The target was a bacterial Rieske domain-containing protein, possibly a single domain of it: MSAFVKAARVAELAPGTMKQVAIGPRRVLLANVGGQFFAVDDTCTHEDASLSRGVLRGEWVKCPLHGSRFNVRTGEVVEDPASETLATYPVRIEGDEVWIGTPS

The starting binder was a nanobody (VHH) of 119 residues: EVQLVESGGGLVQPGGSLTLSCAASGSLSGFLIMAWYRQAPGKKRELVAGILSDGSTEYMDSVKGRFTISRDNAKNSVYLQMNSLRAEDTAVYYCAAIGRRGGLYQFYWGQGTLVTVSS

A model of the two together, with the target as the first chain:
């Protein structure tokens, strides 16, 4: 319960969009995929690029630097050159508020 | 299904005021959030102001104290009063209704109304 923090409001993220949010010192990518919200680390695991500055298509985000792709639901790499998964964060929705917990 | 129509846009001088209106074709009572967004050329669409079903409001920082969102459920309408307008407020403004169906948040958009702030 107390491990969750308010990260955004629902209205900030239309379906098919994403944004970077700060959870303490961490930079987190929050995405709305078809009306459902997911959260992963914003830093590409190949090189330090912000994934939220890339492209979101379906459940996949493409890193703007070298084109690695990750699944935002699971953090898994789906296209190289990245080889390490992203940490994922639990997301809870309370009314119009999006809350993010500690990474699993 | 709801249809949203914005009106009230136009050309205005810096420091001027405009009221935007958003008329719904159906009842707004089923929507959690009514909101105004804007999109300037070459920029992403951004949330300007939102009003929840309980009447609580939120605003982006750059418009706080200048813009006021309100709703009139009897008229199925949402309004944005824009005061002290600046050149950076120039954008197409979109009304949106946001509801939850089957655990998914759905956004319904109007077609937009252009606001130009120019001396």
């Amino acid at each position: 319960m107390s491990a969750f923090v308010k990260a955004a409001r629902v209205a900030e993220l239309a379906p098919g969009t994403m944004k970077q949010v700060a959870i303490g010192p961490r930079r987190v990518l929050l995405a709305n995929v078809g009306g459902q919200f997911f959260a992963v680390d914003d830093t590409c695991t190949h090189e330090d690029a912000s994934l939220s500055r890339g492209v979101l298509r379906g459940e996949w985000v493409k890193c703007p630097l070298h084109g690695s792709r990750f699944n935002v639901r699971t953090g898994e790499v789906v296209e190289d050159p990245a080889s390490e998964t992203l940490a994922t964060y639990p997301v809870r929705i309370e009314g119009d508020e999006v809350w993010i917990g500690t990474p699993s | 299904e709801v249809q949203l129509v914005e009106s009230g846009g136009g050309l205005v001088q810096p420091g001027g005021s405009l009221t935007l209106s958003c008329a719904a074709s159906g009842s707004l009572s089923g929507f959690l959030i009514m909101a105004w967004y804007r999109q300037a050329p070459g920029k992403k669409r951004e949330l300007v102001a939102g009003i929840l079903s309980d009447g609580s409001t939120e605003y982006m920082d750059s418009v706080k104290g200048r813009f006021t969102i309100s709703r009139d459920n009897a008229k199925n309408s949402v309004y944005l009063q824009m005061n002290s307008l600046r050149a950076e407020d120039t954008a197409v403004y979109y009304c949106a209704a946001i509801g939850r169906r089957g655990g998914l948040y759905q956004f319904y958009w109007g077609q937009g109304t252009l606001v130009t702030v120019s001396s």

The site centred on a short target helix carrying V10 and A11. Around it lay strand residues R9, F37 and I93 and the loops bearing P15, G35 and D96. In the starting design, the binder's CDR3 laid Y105 and F107 against the largely nonpolar surface around target V10, while binder I33, Y37, L47 and I98 gathered around target A11. Binder L32 and L52 met target D96, and binder E58 paired with target R9.

Numbering is sequential along each chain and follows no antibody scheme. Every structure and binding outcome described here was computed, not measured. Each step altered the working design, meaning the best variant up to that point.

Step 1 tried I98M in CDR3, a probable impairment of predicted binding. The isoleucine had rested against target A11, and with methionine the binder could no longer be placed reliably. A compact, branched side chain may suit this spot better than a longer, flexible one, even though both are nonpolar.

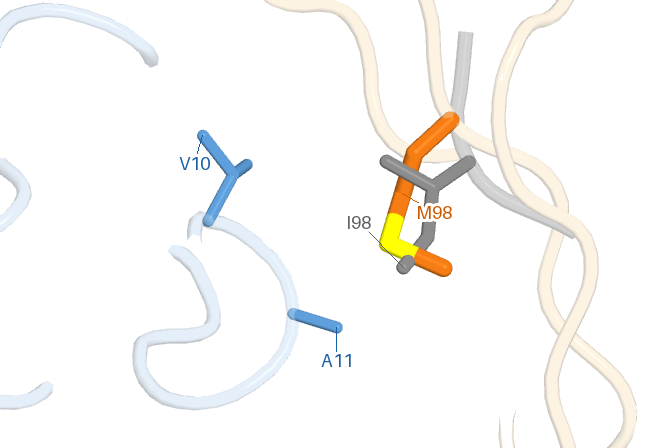
I98M beside target V10 and A11, with the old side chain gray, the new one orange and target residues blue, as in all the close-ups. Only one of the repeated predictions is pictured each time, with dashes for its possible hydrogen bonds; the text goes by what most predictions agree on, which may be fewer bonds.

With L52H in step 2, the modelled association with the target seemed to deteriorate. This CDR2 leucine had lain against target D96. Histidine can in principle hydrogen-bond to an aspartate, but no dependable arrangement of the complex emerged to show such a pairing, and leucine stayed.

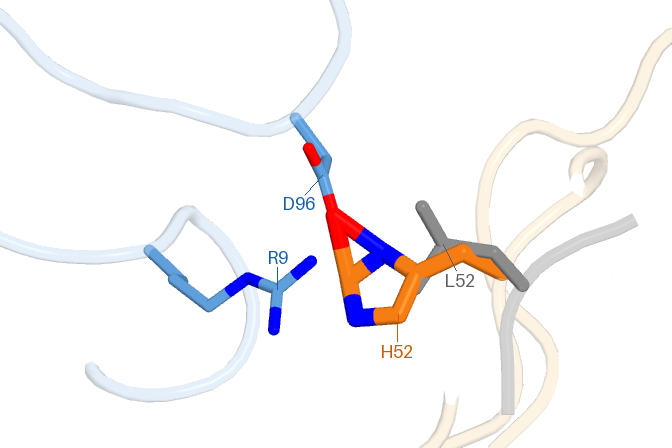
L52H with target R9 and D96.

Predicted affinity after step 3, L52T, was about unchanged. Threonine leaned on target D96 as leucine had, suggesting that a smaller, partly polar side chain was enough for this contact. With no clear gain, the substitution was not carried forward.

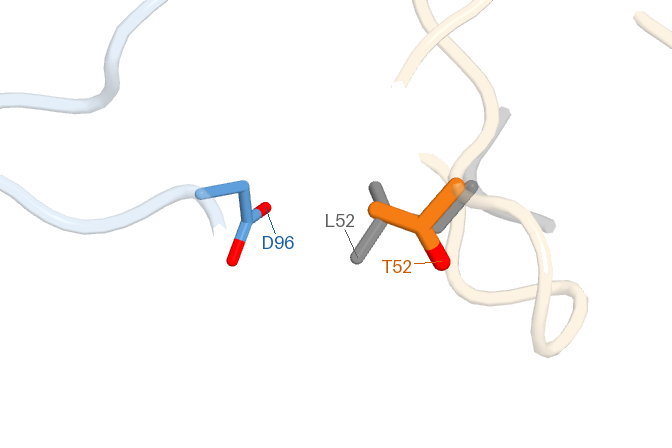
L52T next to target D96.

Following E58S/I98W in step 4, the binder was expected to bind more weakly. Serine removed the CDR2 charge that had formed a salt bridge with target R9, and tryptophan put a large ring system where isoleucine had met target A11. The binding geometry became uncertain, and either change could have been responsible.

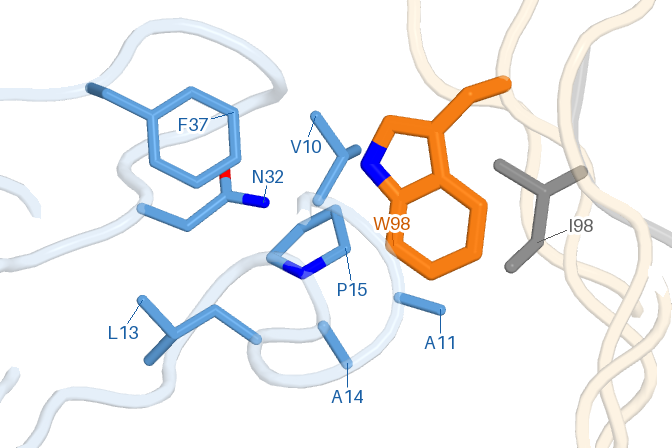
I98W among target residues including V10, A11, P15 and F37.

Step 5 brought Y105W/F107V, which the prediction marked as a probable impairment. Binder Y105 had touched target V10, F37 and I93, with a main-chain hydrogen bond to G35 and another bond to the backbone of G95. Binder F107 had covered target V10, A11 and L13 through P15. Enlarging one ring and removing the other plausibly spoiled that fit, though the new contacts could not be established.

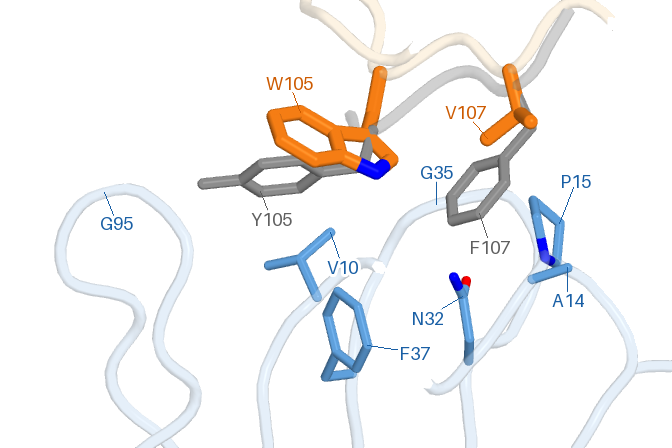
Y105W/F107V laid onto the earlier design's pose, near target V10, P15, G35 and F37.

With F107M alone in step 6, the computed association seemed to worsen. The phenylalanine had spanned the target helix and the following loop, whereas the methionine variant had no trustworthy placement. Nonpolar character alone was apparently insufficient, perhaps because a flat, rigid ring covers this surface better.

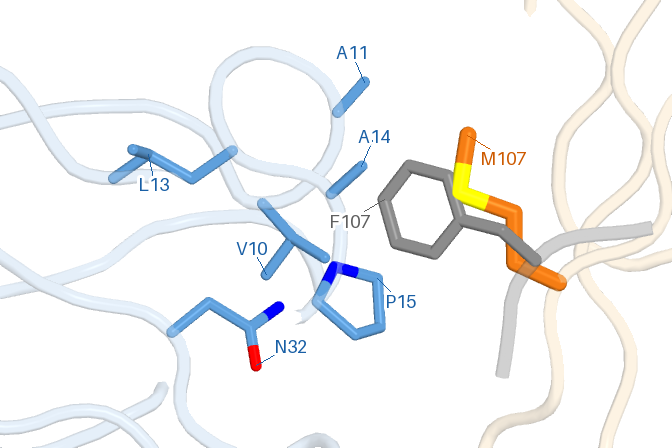
F107M superimposed on the earlier design's pose, with target V10, A11, P15 and N32.

Predicted affinity after F107Y, step 7, improved. Tyrosine kept the contact with target P15 and added a hydrogen bond to target N32, while giving up phenylalanine's other contacts. Elsewhere, binder Y37 gained target A14 and binder Y105 settled against target G35, while binder I33 lost target D96. The added hydroxyl probably helped by anchoring the ring to a polar partner at the edge of the patch. F107Y entered the working design.

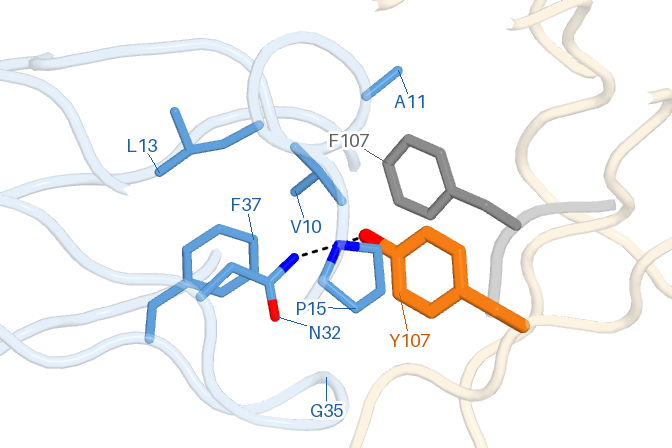
F107Y with target V10, P15, N32 and their neighbours.

Following L52H/Y105E in step 8, the binder was predicted to bind far more weakly, and its position on the target was unresolved. Glutamate put a charge where the tyrosine had lain on target V10, G35 and I93, probably a costly place to shed water. L52H, beside target D96, had already fared poorly alone, so both may have contributed.

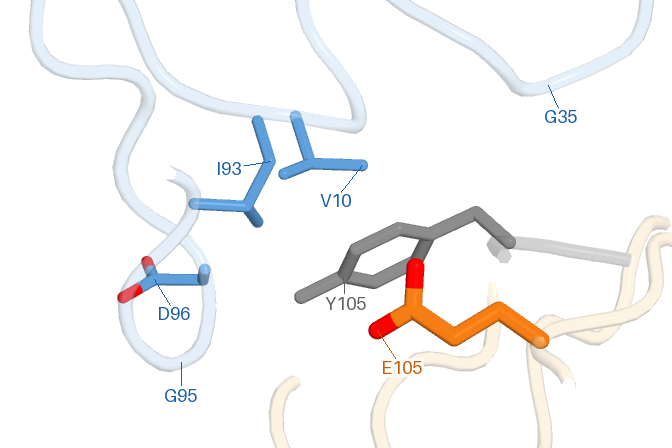
Y105E laid onto the earlier design's pose, near target V10, G35, I93 and D96.

Step 9, Y105V/Y107R, amounted to a probable large impairment in the model. Valine lacks the reach of the ring that had spanned target V10 and I93, and arginine brought a flexible, charged chain to the spot by target P15 and N32. No credible complex remained from which to separate their effects.

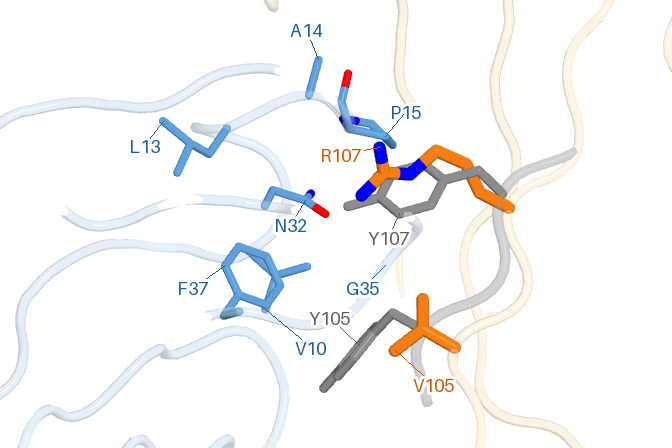
Y105V/Y107R overlaid on the earlier design's pose, with target V10, P15, N32 and F37.

With L52Y/Y107D in step 10, the predicted association seemed to deteriorate sharply. Position 52 gained bulk beside target D96, while position 107 lost the tyrosine that had engaged target P15 and N32. Aspartate can accept hydrogen bonds but is probably too short to do both jobs, although the model was too uncertain to show this.

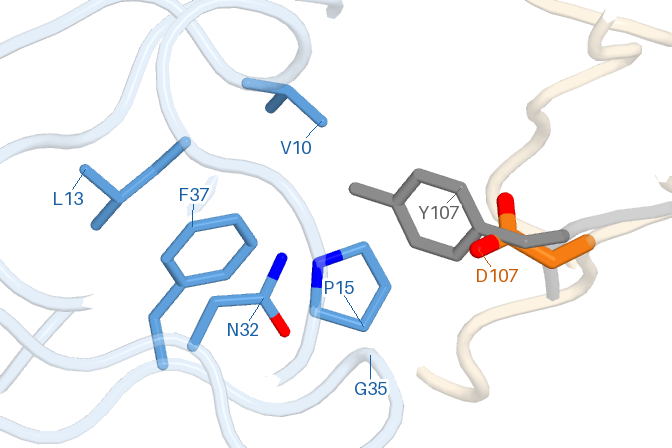
Y107D placed on the earlier design's pose, near target V10, P15 and N32.

Expected affinity after step 11, T57V/Y105D, was greatly reduced, with no reliable binding mode. Binder T57 in CDR2 had only grazed target R9, whereas Y105 had supplied both packing and hydrogen bonds. A carboxylate facing target V10 and I93 seemed the likelier cause, but neither substitution was tried alone.

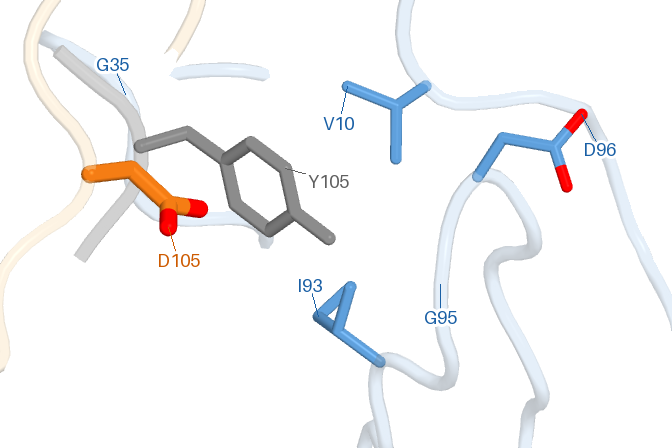
Y105D laid onto the earlier design's pose, with target V10, G35, I93 and G95.

Following L52Y/Y107R in step 12, the modelled binder bound far more weakly. The old contacts, with target D96 from position 52 and with target P15 and N32 from position 107, had no identifiable replacements. Both variants carrying R107 had now fared badly, which hinted that its hydrogen-bonding groups could not stand in for tyrosine, though each had a second substitution.

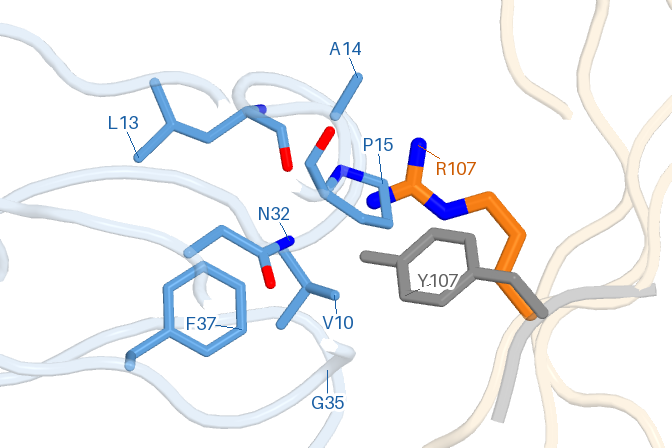
Y107R superimposed on the earlier design's pose, near target A14, P15 and N32.

Step 13 made the CDR1 substitution I33Y, a probable severe impairment of computed binding. Isoleucine had sat directly against V10 and A11 of the target helix, and the tyrosine variant could not be positioned with confidence. There may have been too little room for a ring so close to the helix.

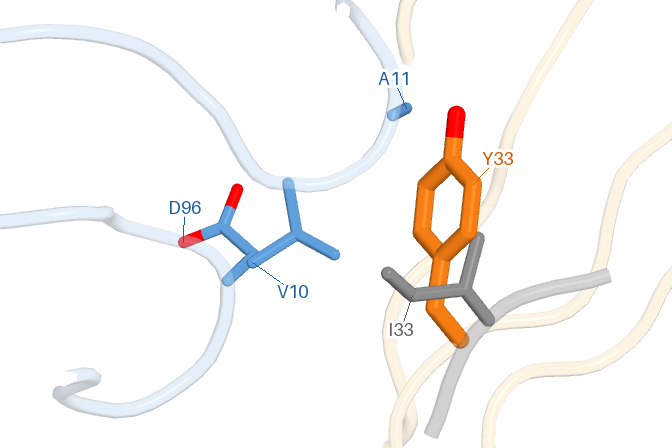
I33Y beside target V10, A11 and D96.

With L32H in step 14, the modelled association seemed to hold. This CDR1 leucine had touched target G95 and D96, while histidine made no lasting contact. Losing that packing at little apparent cost suggested that it had contributed little. The working design kept leucine.

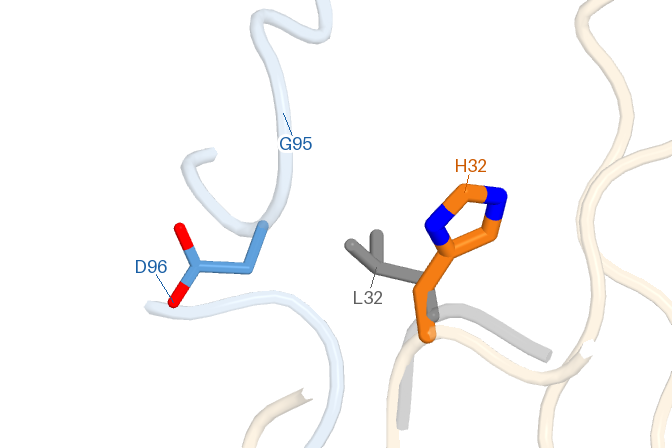
L32H with target G95 and D96.

Computed affinity after step 15, L52Y/Y107F, was reduced. Binder Y52 reached target R9 as well as D96, and F107 lay on target V10, A14 and P15 without the bond to N32. Binder W109 gained target A14, but binder Y37 lost it, binder I33 lost target A11, and the salt bridge from binder E58 to target R9 disappeared. The missing polar links may have outweighed the added packing, with the share of each substitution unknown.

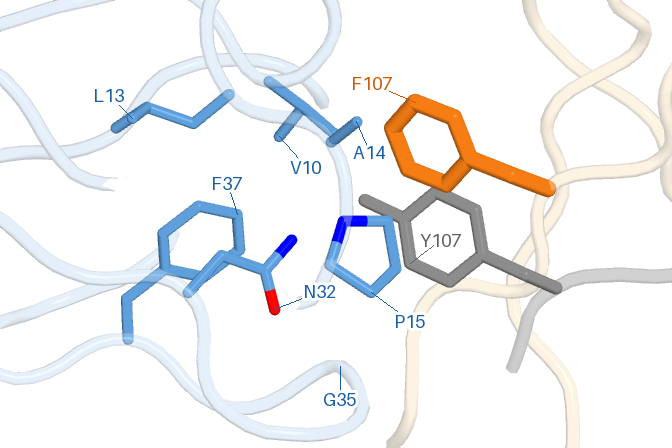
Y107F among target V10, A14, P15 and N32.

Following L104K/Y107D in step 16, the binder was expected to bind much more weakly, and no convincing complex formed in the model. Lysine replaced a CDR3 leucine that had rested on target Q36, while aspartate again removed the ring from target P15 and its hydroxyl from target N32. The resemblance to step 10 pointed towards position 107, without clearing the lysine.

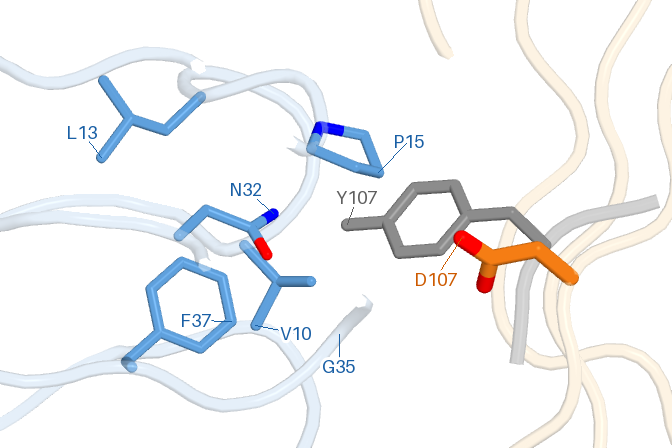
Y107D overlaid on the earlier design's pose, with target P15, N32 and G35.

Step 17 tried I33M, a probable large impairment according to the prediction. Isoleucine's packing on target V10 and A11 gave way to an ill-defined complex. Methionine is nonpolar and similar in volume, so this result and I33Y together suggested a need for isoleucine's short, branched shape.

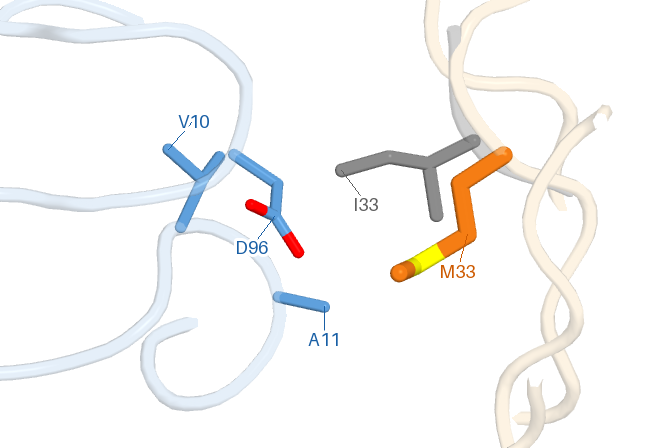
I33M near target V10, A11 and D96.

With M34V/L104I in step 18, the predicted association seemed to improve. Binder I104 touched both G35 and Q36 of the target, where leucine had touched only Q36. Position 34 in CDR1 made no persistent target contact with either side chain, so any effect there was presumably indirect. The wider packing may have helped, but the two substitutions were not separated, and both joined the working design.

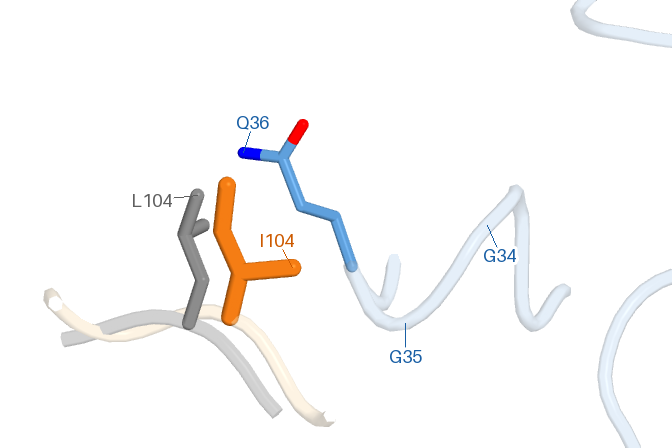
L104I with target G34, G35 and Q36.

Modelled affinity after L32S, step 19, improved. Leucine had by then only brushed target G95, and serine only brushed target D96, so its own contacts explained little. Around it, binder S53 and Y105 gained hydrogen bonds to target D96, and binder I33 regained contact with that residue. Binder L52 left target D96, and binder Y105 lost its bond to the backbone of target G95. The smaller side chain may have let polar partners close around the aspartate, and it was kept.

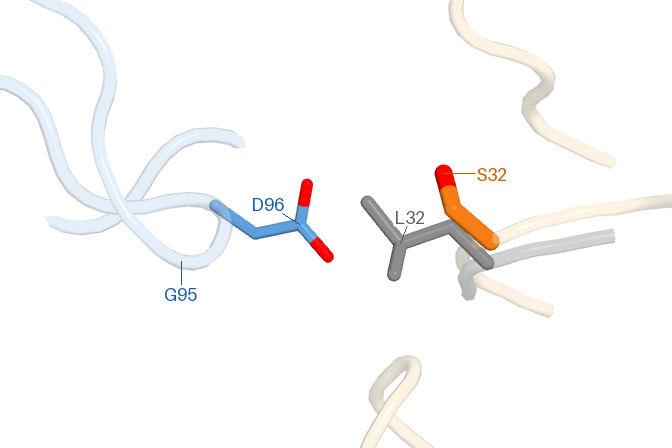
L32S beside target G95 and D96.

The best design overall carried L32S/M34V/L104I/F107Y and was predicted to bind far better than the start, with a confidently modelled interface: EVQLVESGGGLVQPGGSLTLSCAASGSLSGFSIVAWYRQAPGKKRELVAGILSDGSTEYMDSVKGRFTISRDNAKNSVYLQMNSLRAEDTAVYYCAAIGRRGGIYQYYWGQGTLVTVSS

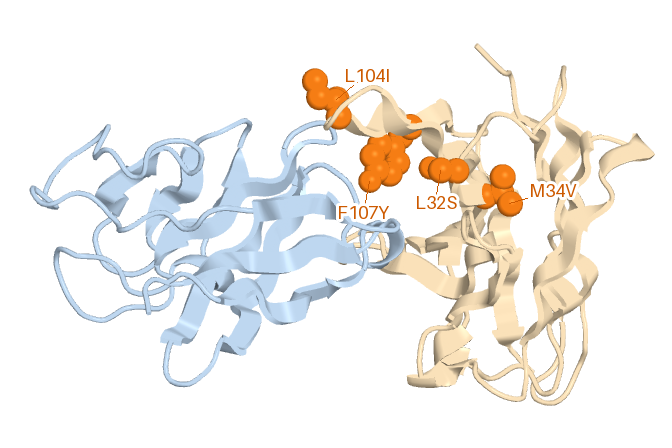
The whole final complex, with the target pale blue, the binder pale orange and the side chains that differ from the start as orange spheres.

Taken together, the predictions favored two CDR3 tyrosines on this target. Binder Y105 covered target V10, F37 and I93 and hydrogen-bonded to target G35 and D96, while binder Y107 lay on target P15 and bonded to target N32. The case for tyrosine at 107 was direct, since it outperformed phenylalanine, which in turn outperformed methionine. The case at 105 rested on its contacts and on paired substitutions.

Against the target helix, the predictions favored compact, branched isoleucines at binder 33 and 98, although I98 was not among the final contacts. Binder I104, on target G35 and Q36, was favored jointly with V34. Near target D96, the preferred arrangement was a small serine at binder 32 with a hydrogen bond from binder S53, and position 52 had accepted leucine or threonine.

The final interface also kept the salt bridge from binder E58 to target R9, despite the like charge of target E12 nearby, and binder R100 engaged target I93. The framework contributed through positions that were never varied: binder Y37 and L47 at target A11, binder K44 at target T17 and M18, and binder W109 at target P15.

The predictions disfavored methionine or tyrosine at binder 33, methionine at 98 and histidine at 52. Every variant that put a charged residue at 105 or 107 fared far worse, always alongside a second substitution, so charge in place of those rings remained something to avoid.